Target, the fibrillarin-like rRNA/tRNA 2'-O-methyltransferase of Methanothermobacter thermautotrophicus: MYAVKEVKGMDGVFIMNNSLLTINPNPGVKVYGERIIDWGGREYRVWDPRRSKLAAAILNGLRGFSLNSDSRVLYLGASAGTTASHISDIVTDGRVYCIEFSPRMMRELLGVCESRKNMAPLLEDASRPLSYLRMVEAADLVYCDVAQPDQTRLFIENMDCFLKRDGYGLIMIKARSIDVTRSPRKIFREEVGKLESSGFRIIDQVGLNPYEKDHMAVLVKRDV

Starting minibinder: MFKERYKINEEFLKKHPEEFKKSFEERIKKLKEIVKEEDLSKKDRRFFKALLNQQLKVLKKVQ

The two are predicted to dock like this:
């Protein structure tokens, strides 16, 4: 029999038999068809690493990443809200500002946000951070999962606008969204170089195999 | 529905007042078009209307 345990150093993140979990704020309700687990009088949502790159990164040993219950998160490329909903479960007293450009994806995201008071959807283009400048608090985390050739540039620009001095940036780099012809390792090295040359220090980086091919998570802070 | 979810960031307001206003007007225009789409479900129309109303309130406060 497997017990649910909180992950050391990651308040609000739980694990049972190598499955990540977050507490379900809406008992019986699923966001993306995930499994629900009852344990110790509490209901948990299984945080699926095949549906969430953040879950994949955590399971693959991403170090130095944590959120507090009052964290402010700027989420670039929130899509239908899969990963953002798990972050919402963690930052119970905080806020998740969800930037999504696609009206089609926003339809799904708004459904997730309806019952989650700490999620704030914004129908915006993440490459234009000045367009939502007034709507977003200074962020403890800027999270980027935007599959475009310019993904690292828009990540840097959003961090410049919103990231607190002591905050973290986390980008999910998809090599094939940048260039289909070059090796992923060379692409990752170049994108990391852009981060370093723009005033950010690399805290950790992990590949997302076996959950995502040719993906790398890169955790940064401002270089002081 | 989305009341109280957005915090006005006064720290950034002073830096880019004209870009901010223009971007808000563009967002409101886009939301108005989405709300009028014929194939939008009643539930989704309600969601986008709520978002539109919240953005209009923010724009009114900054004029």
């Amino acid at each position: 029999m497997y017990a649910v345990k909180e992950v050391k150093g990651m308040d609000g993140v739980f694990i049972m038999n190598n499955s990540l979990l977050t507490i379900n704020p809406n008992p019986g309700v699923k966001v993306y068809g995930e499994r629900i687990i009852d344990w110790g009088g509490r209901e948990y949502r299984v945080w699926d690493p095949r549906r969430s790159k953040l879950a994949a990164a955590i399971l693959n040993g991403l170090r130095g990443f944590s959120l507090n219950s009052d964290s402010r998160v700027l989420y670039l490329g929130a899509s239908a809200g899969t990963t953002a909903s798990h972050i919402s479960d963690i930052v119970t007293d905080g806020r998740v500002y969800c930037i999504e450009f696609s009206p089609r994806m926003m339809r799904e995201l708004l459904g997730v946000c309806e019952s989650r008071k700490n999620m704030a959807p914004l129908l915006e283009d993440a490459s234009r951070p000045l367009s939502y400048l007034r709507m977003v608090e200074a962020a403890d985390l800027v999270y980027c999962d935007v599959a475009q050739p310019d993904q690292t540039r828009l990540f840097i620009e959003n961090m410049d606008c919103f990231l607190k001095r002591d905050g973290y940036g986390l980008i999910m780099i998809k090599a094939r969204s940048i260039d289909v012809t070059r090796s992923p390792r060379k692409i990752f090295r170049e994108e990391v170089g852009k981060l370093e040359s723009s005033g950010f220090r690399i805290i950790d980086q992990v590949g997302l195999n076996p959950y995502e091919k040719d993906h790398m998570a890169v955790l940064v802070k401002r270089d002081v | 529905m989305f009341k109280e979810r957005y915090k006005i960031n006064e720290e950034f307001l002073k830096k880019h007042p004209e870009e901010f206003k223009k971007s808000f007007e563009e967002r409101i225009k886009k939301l108005k078009e989405i709300v009028k789409e014929e194939d939008l479900s009643k539930k989704d129309r309600r969601f986008f209307k709520a978002l539109l109303n919240q953005q209009l309130k923010v724009l009114k406060k900054v004029q």

The target site spans a helix (Pro103 to Glu114), a strand (Met119 to Leu123) and a loop (Leu133 to Glu137). The binder has 63 residues, so higher numbers always belong to the target. All structures and binding effects here are computed, and none is measured experimentally.

The first mutant, Asp44→Glu + Phe47→Leu, alters helix 3 of a starting binder that cannot be placed reliably on the target. Computed binding goes up sharply, making this the current lead. Glu44 forms a salt bridge with Arg107, and Leu47 rests against Leu110 and Glu114. Longer reach and a better hydrophobic fit may both contribute.

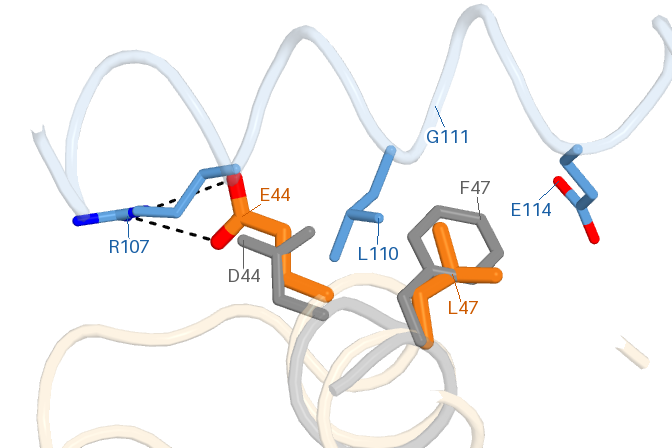
Asp44→Glu + Phe47→Leu near Arg107, Leu110 and Glu114, with old side chains gray, new ones orange and target residues blue. In every panel, a dashed line is a polar contact in that particular model; the description keeps to bonds found in a majority of the models.

Ile8→Met changes a loop residue that only grazes Arg134. The replacement is predicted to weaken binding. Methionine lies against both Arg134 and Met135, so the added contact leaves the loss unexplained.

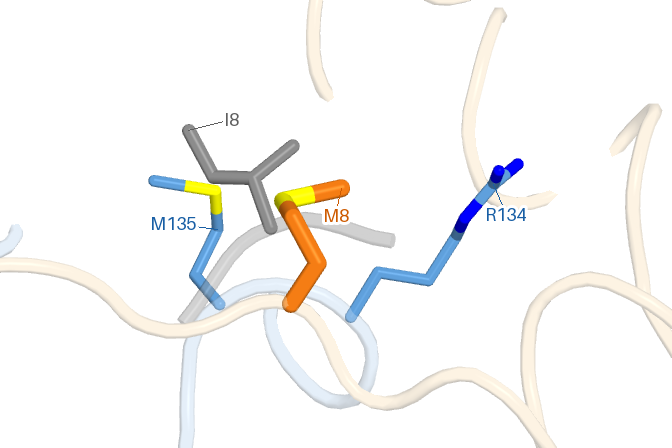
Ile8→Met beside target Arg134 and Met135.

In Phe12→Glu + Ile34→Trp + Phe48→Met, the original residues respectively brush Arg134, touch Pro103, and cover Met106, Arg107 and Leu110. The result is a predicted loss. Glu12 meets Leu133 and Trp34 adds Met106 and Leu123, but Met48 keeps only Leu110. Poorer coverage of the target helix is one possible cause.

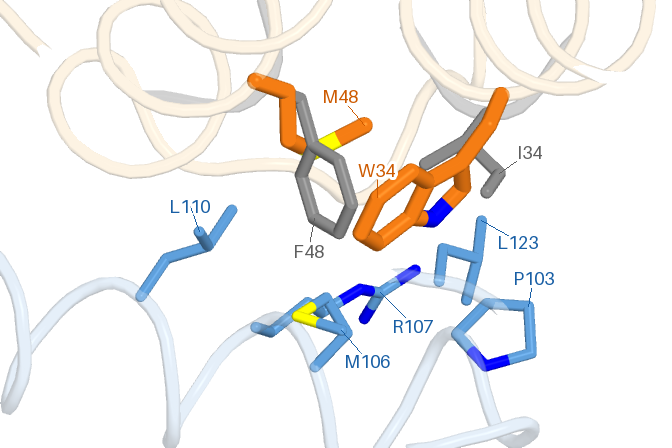
Ile34→Trp + Phe48→Met near target Pro103, Met106 and Leu110.

Tyr6→Phe removes the hydroxyl from a residue that sits among Ala120, Pro121, Leu122 and Met135 and hydrogen-bonds to the Pro121 backbone. Computed binding goes down. The ring keeps its neighbors and adds Tyr97, which suggests that the missing hydrogen bond matters.

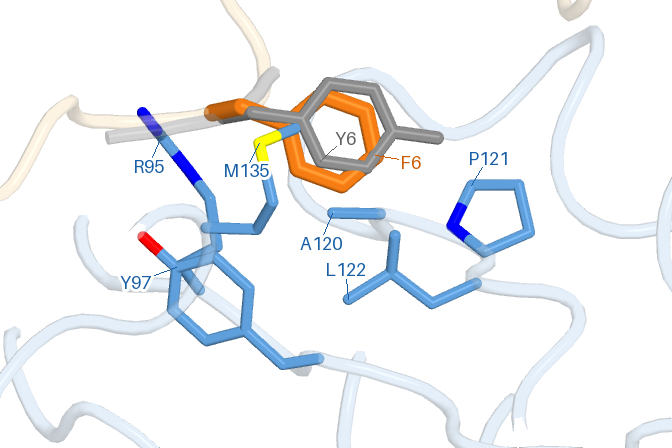
Tyr6→Phe among target Tyr97, Pro121, Leu122 and Met135.

Asp39→Trp + Glu44→Asp + Phe48→Leu changes both acids paired with Arg107 and the ring covering Met106, Arg107 and Leu110. It is expected to reduce affinity greatly. Asp44 retains its salt bridge, but Trp39 merely leans on Arg107, and Leu48 reaches only Leu110. Lost charge pairing and reduced hydrophobic coverage may compound each other.

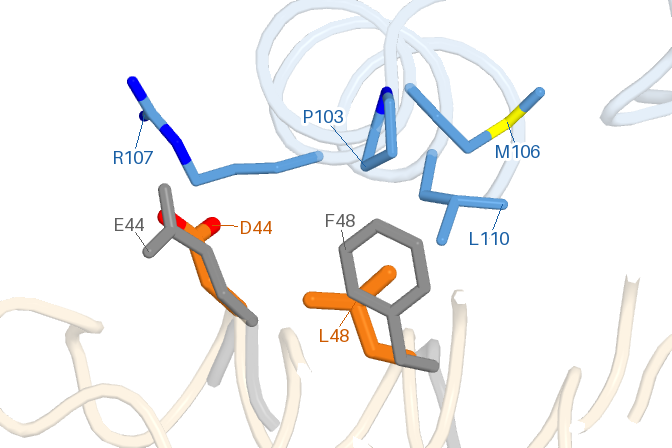
Glu44→Asp + Phe48→Leu facing target Met106, Arg107 and Leu110.

Ile34→Tyr puts an aromatic ring where helix 2 touches Pro103. It is predicted to be harmless but no better, and is not kept. Tyrosine also contacts just Pro103, so its extra bulk apparently adds little.

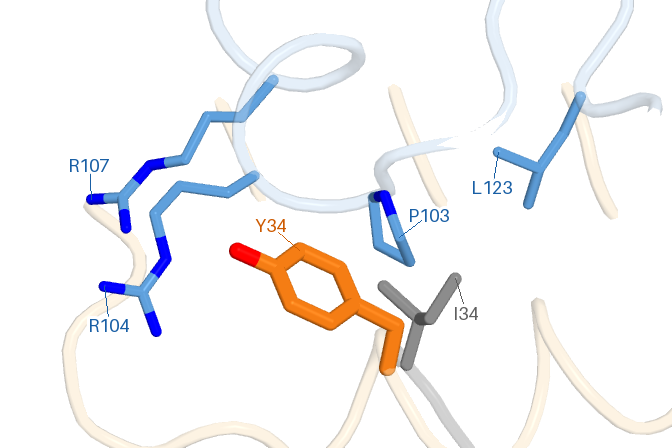
Ile34→Tyr near target Pro103 and Arg107.

Met1→Lys + Ile34→Trp replaces residues resting on Glu114 and Pro103, respectively. A large predicted loss follows. Trp34 touches Pro103 and Arg107, while Lys1 has no stable partner and nearby Arg5 loses hydrogen bonds to Arg95 and Glu114. The binder's N-terminal loop may loosen, although tryptophan, present in both this and an earlier loss, could also be responsible.

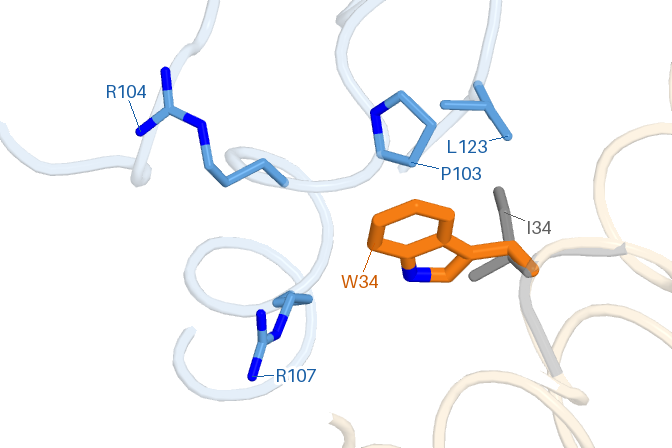
Ile34→Trp near target Pro103 and Arg107.

Leu47→His brings a polar ring to a position touching Leu110 and Glu114. Computed binding is essentially unchanged, and leucine stays. Histidine holds both contacts and hydrogen-bonds to Glu114, perhaps just offsetting the cost of partly burying a polar group.

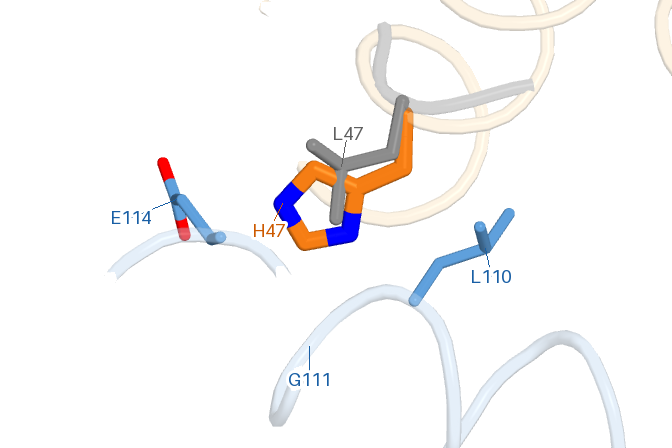
Leu47→His against target Leu110 and Glu114.

Phe24→Thr + Ile34→Val + Lys43→Arg alters contacts with Met135 and Pro103 and a salt bridge to Glu114, in that order. The mutant is expected to enhance affinity and becomes the current lead. Thr24 has no lasting contact, Val34 keeps Pro103, and Arg43 retains the bridge while hydrogen-bonding to the Gly111 backbone. Arginine's additional donors may help, but its effect is not isolated.

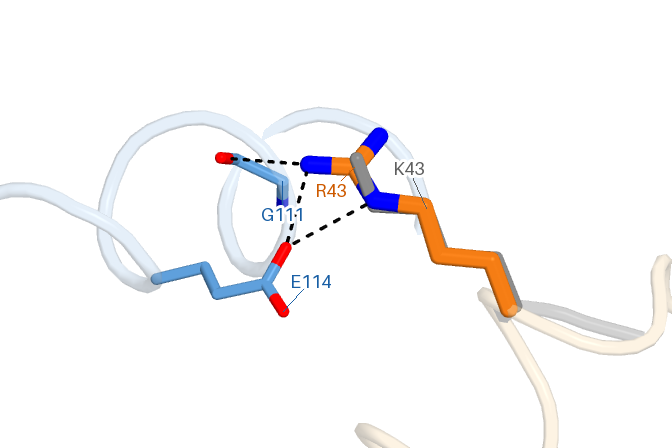
Lys43→Arg beside target Gly111 and Glu114.

Next comes Phe2→Ile + Arg5→Tyr + Val34→Ile. Phe2 lies on Leu110 and Pro121, Arg5 hydrogen-bonds to the backbones of Cys113, Arg116 and Met119, and Val34 touches Pro103. Computed binding goes down steeply. Ile34 keeps Pro103, but Ile2 only skims Glu114, Tyr5 lacks those hydrogen bonds, and Tyr6 slips off Ala120 and Pro121. The N-terminal loop probably loses its seating.

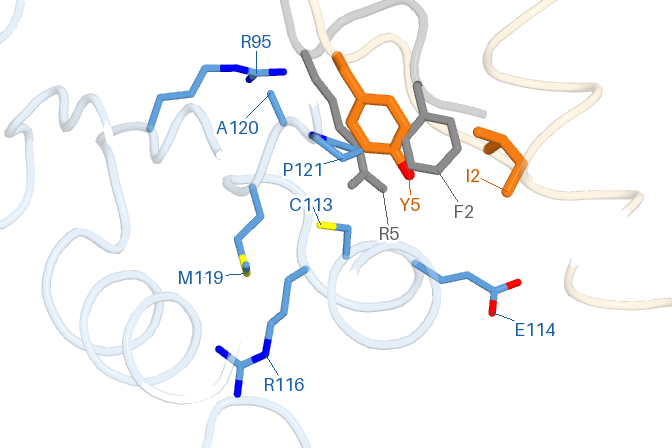
Phe2→Ile + Arg5→Tyr near target Cys113, Met119 and Pro121.

Arg5→Tyr + Leu13→Phe replaces the same backbone-binding arginine, along with a helix 1 residue touching Arg134. The pair is predicted to be harmful. Phe13 keeps its contact, while Tyr5 bonds to the Cys113 and Glu114 backbones but not to Arg116 or Met119. One hydroxyl seems a poor substitute for arginine's branched donor group, consistent with both Tyr5 mutants.

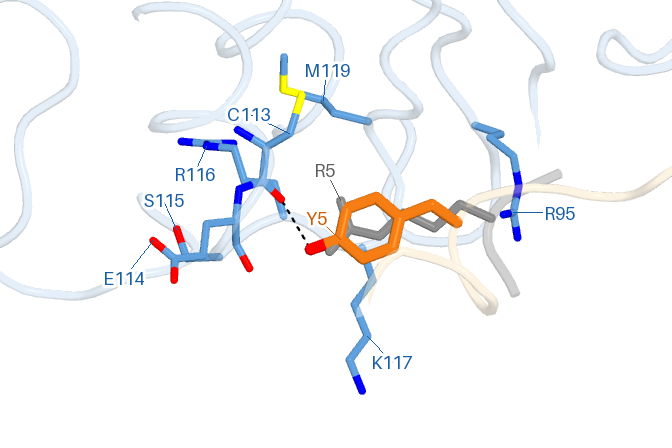
Arg5→Tyr among target Cys113, Glu114, Arg116 and Met119.

Arg27→Ala truncates a helix 2 residue that forms a salt bridge with Glu124 and a hydrogen bond to the Ser131 backbone. It is predicted to strengthen binding greatly and joins the current lead. Alanine hardly reaches the target, but new hydrogen bonds link Glu4 to Arg95, Lys7 to Met135 and Asn9 to Leu133. Removing the long side chain may let the N-terminal loop settle more snugly.

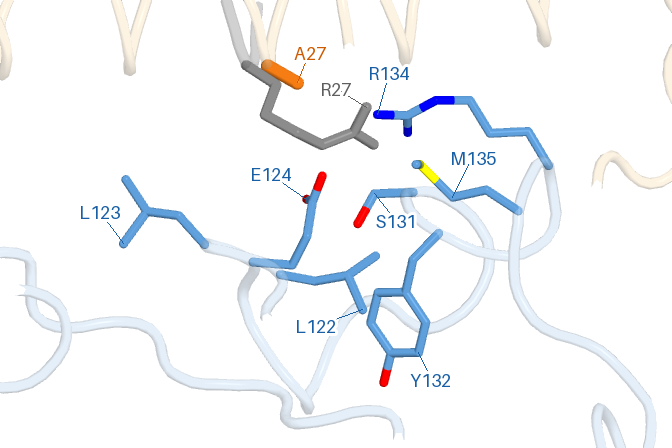
Arg27→Ala near target Glu124, Ser131 and Arg134.

In Asn9→Pro + Gln55→Arg, the original asparagine hydrogen-bonds to the Leu133 and Arg134 backbones, while the glutamine bonds to Arg134 and touches Met135. The predicted loss is large. Arg55 gains a salt bridge with Glu124, but Pro9 only brushes Arg134, and Lys7 loses its bond to Met135. Proline has no backbone NH and plausibly disrupts this pairing, though Arg55 may share the blame.

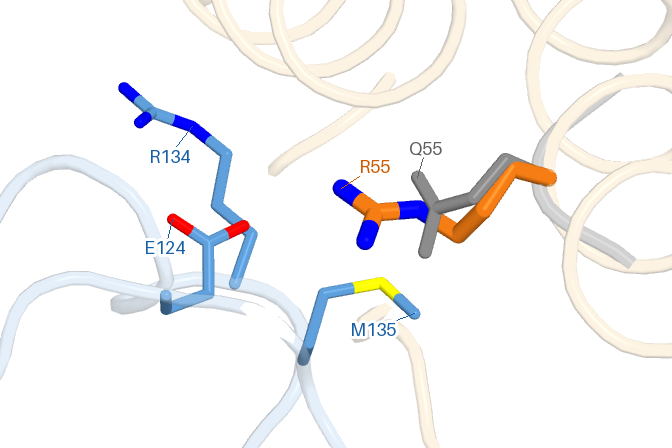
Gln55→Arg near target Glu124, Arg134 and Met135.

Arg46→His replaces one of the salt-bridge partners of Glu114. The change is predicted to be neutral and is not carried forward. His46 makes no persistent contact, so the bridge appears dispensable, perhaps because Arg43 still pairs with that glutamate.

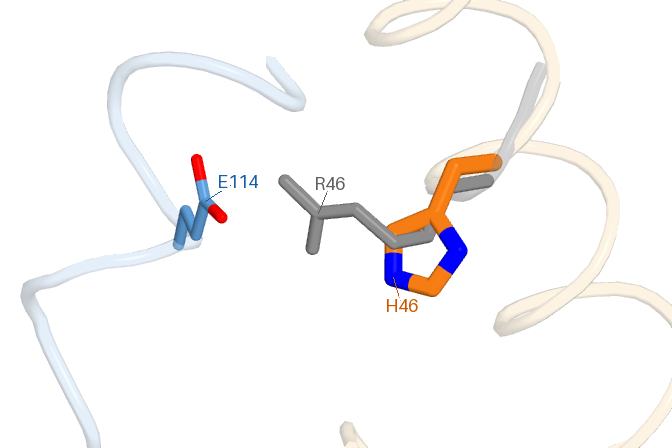
Arg46→His opposite target Glu114.

Lys7→Trp + Ser23→Gln + Arg43→Asn changes residues that engage, respectively, Met135 and Glu137, Ser131 and Arg134, and Gly111 and Glu114. Computed binding holds about level, and the current lead stands. Trp7 spreads over Met135, Val136 and Glu137, Gln23 keeps the same neighbors, and Asn43 scarcely reaches Glu114. Added packing may balance the lost polar bonds.

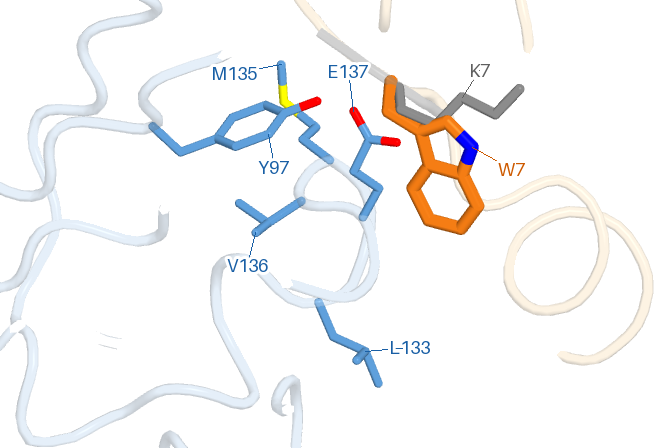
Lys7→Trp alongside target Met135, Val136 and Glu137.

The best design overall carries Phe24→Thr + Arg27→Ala + Ile34→Val + Lys43→Arg + Asp44→Glu + Phe47→Leu. It has a confidently modelled interface and a large predicted gain over the start.

Final sequence: MFKERYKINEEFLKKHPEEFKKSTEEAIKKLKEVVKEEDLSKRERRLFKALLNQQLKVLKKVQ

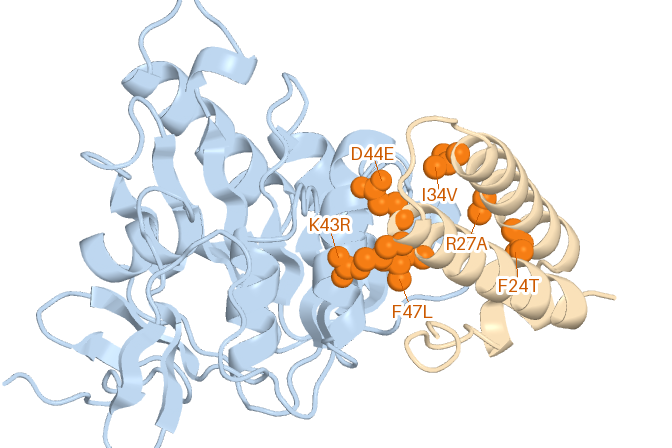
The final complex, with the target pale blue, the binder pale orange and side chains that differ from the start as orange spheres.

The predictions favor a binder whose N-terminal loop lies closely along the target. That means an aromatic Phe2 against Leu110 and Pro121, with Arg5, Tyr6 and Asn9 hydrogen-bonding to the target backbone. Of these, only Tyr6 is tested alone. A small residue at position 27 is strongly favored over arginine, even at the cost of a salt bridge.

Along the target helix, the predictions favor acids at binder positions 39 and 44 for Arg107, a broad phenylalanine ring at 48, and leucine or histidine at 47. Arginine at 43 suits Glu114 without appearing essential, while position 46 tolerates histidine and 34 tolerates tyrosine. They argue against methionine at 8 and against removing the Tyr6 hydroxyl. On the less direct evidence of combined replacements, they also disfavor lysine at 1, tyrosine at 5, proline at 9, tryptophan at 34 and nonaromatic residues at 48.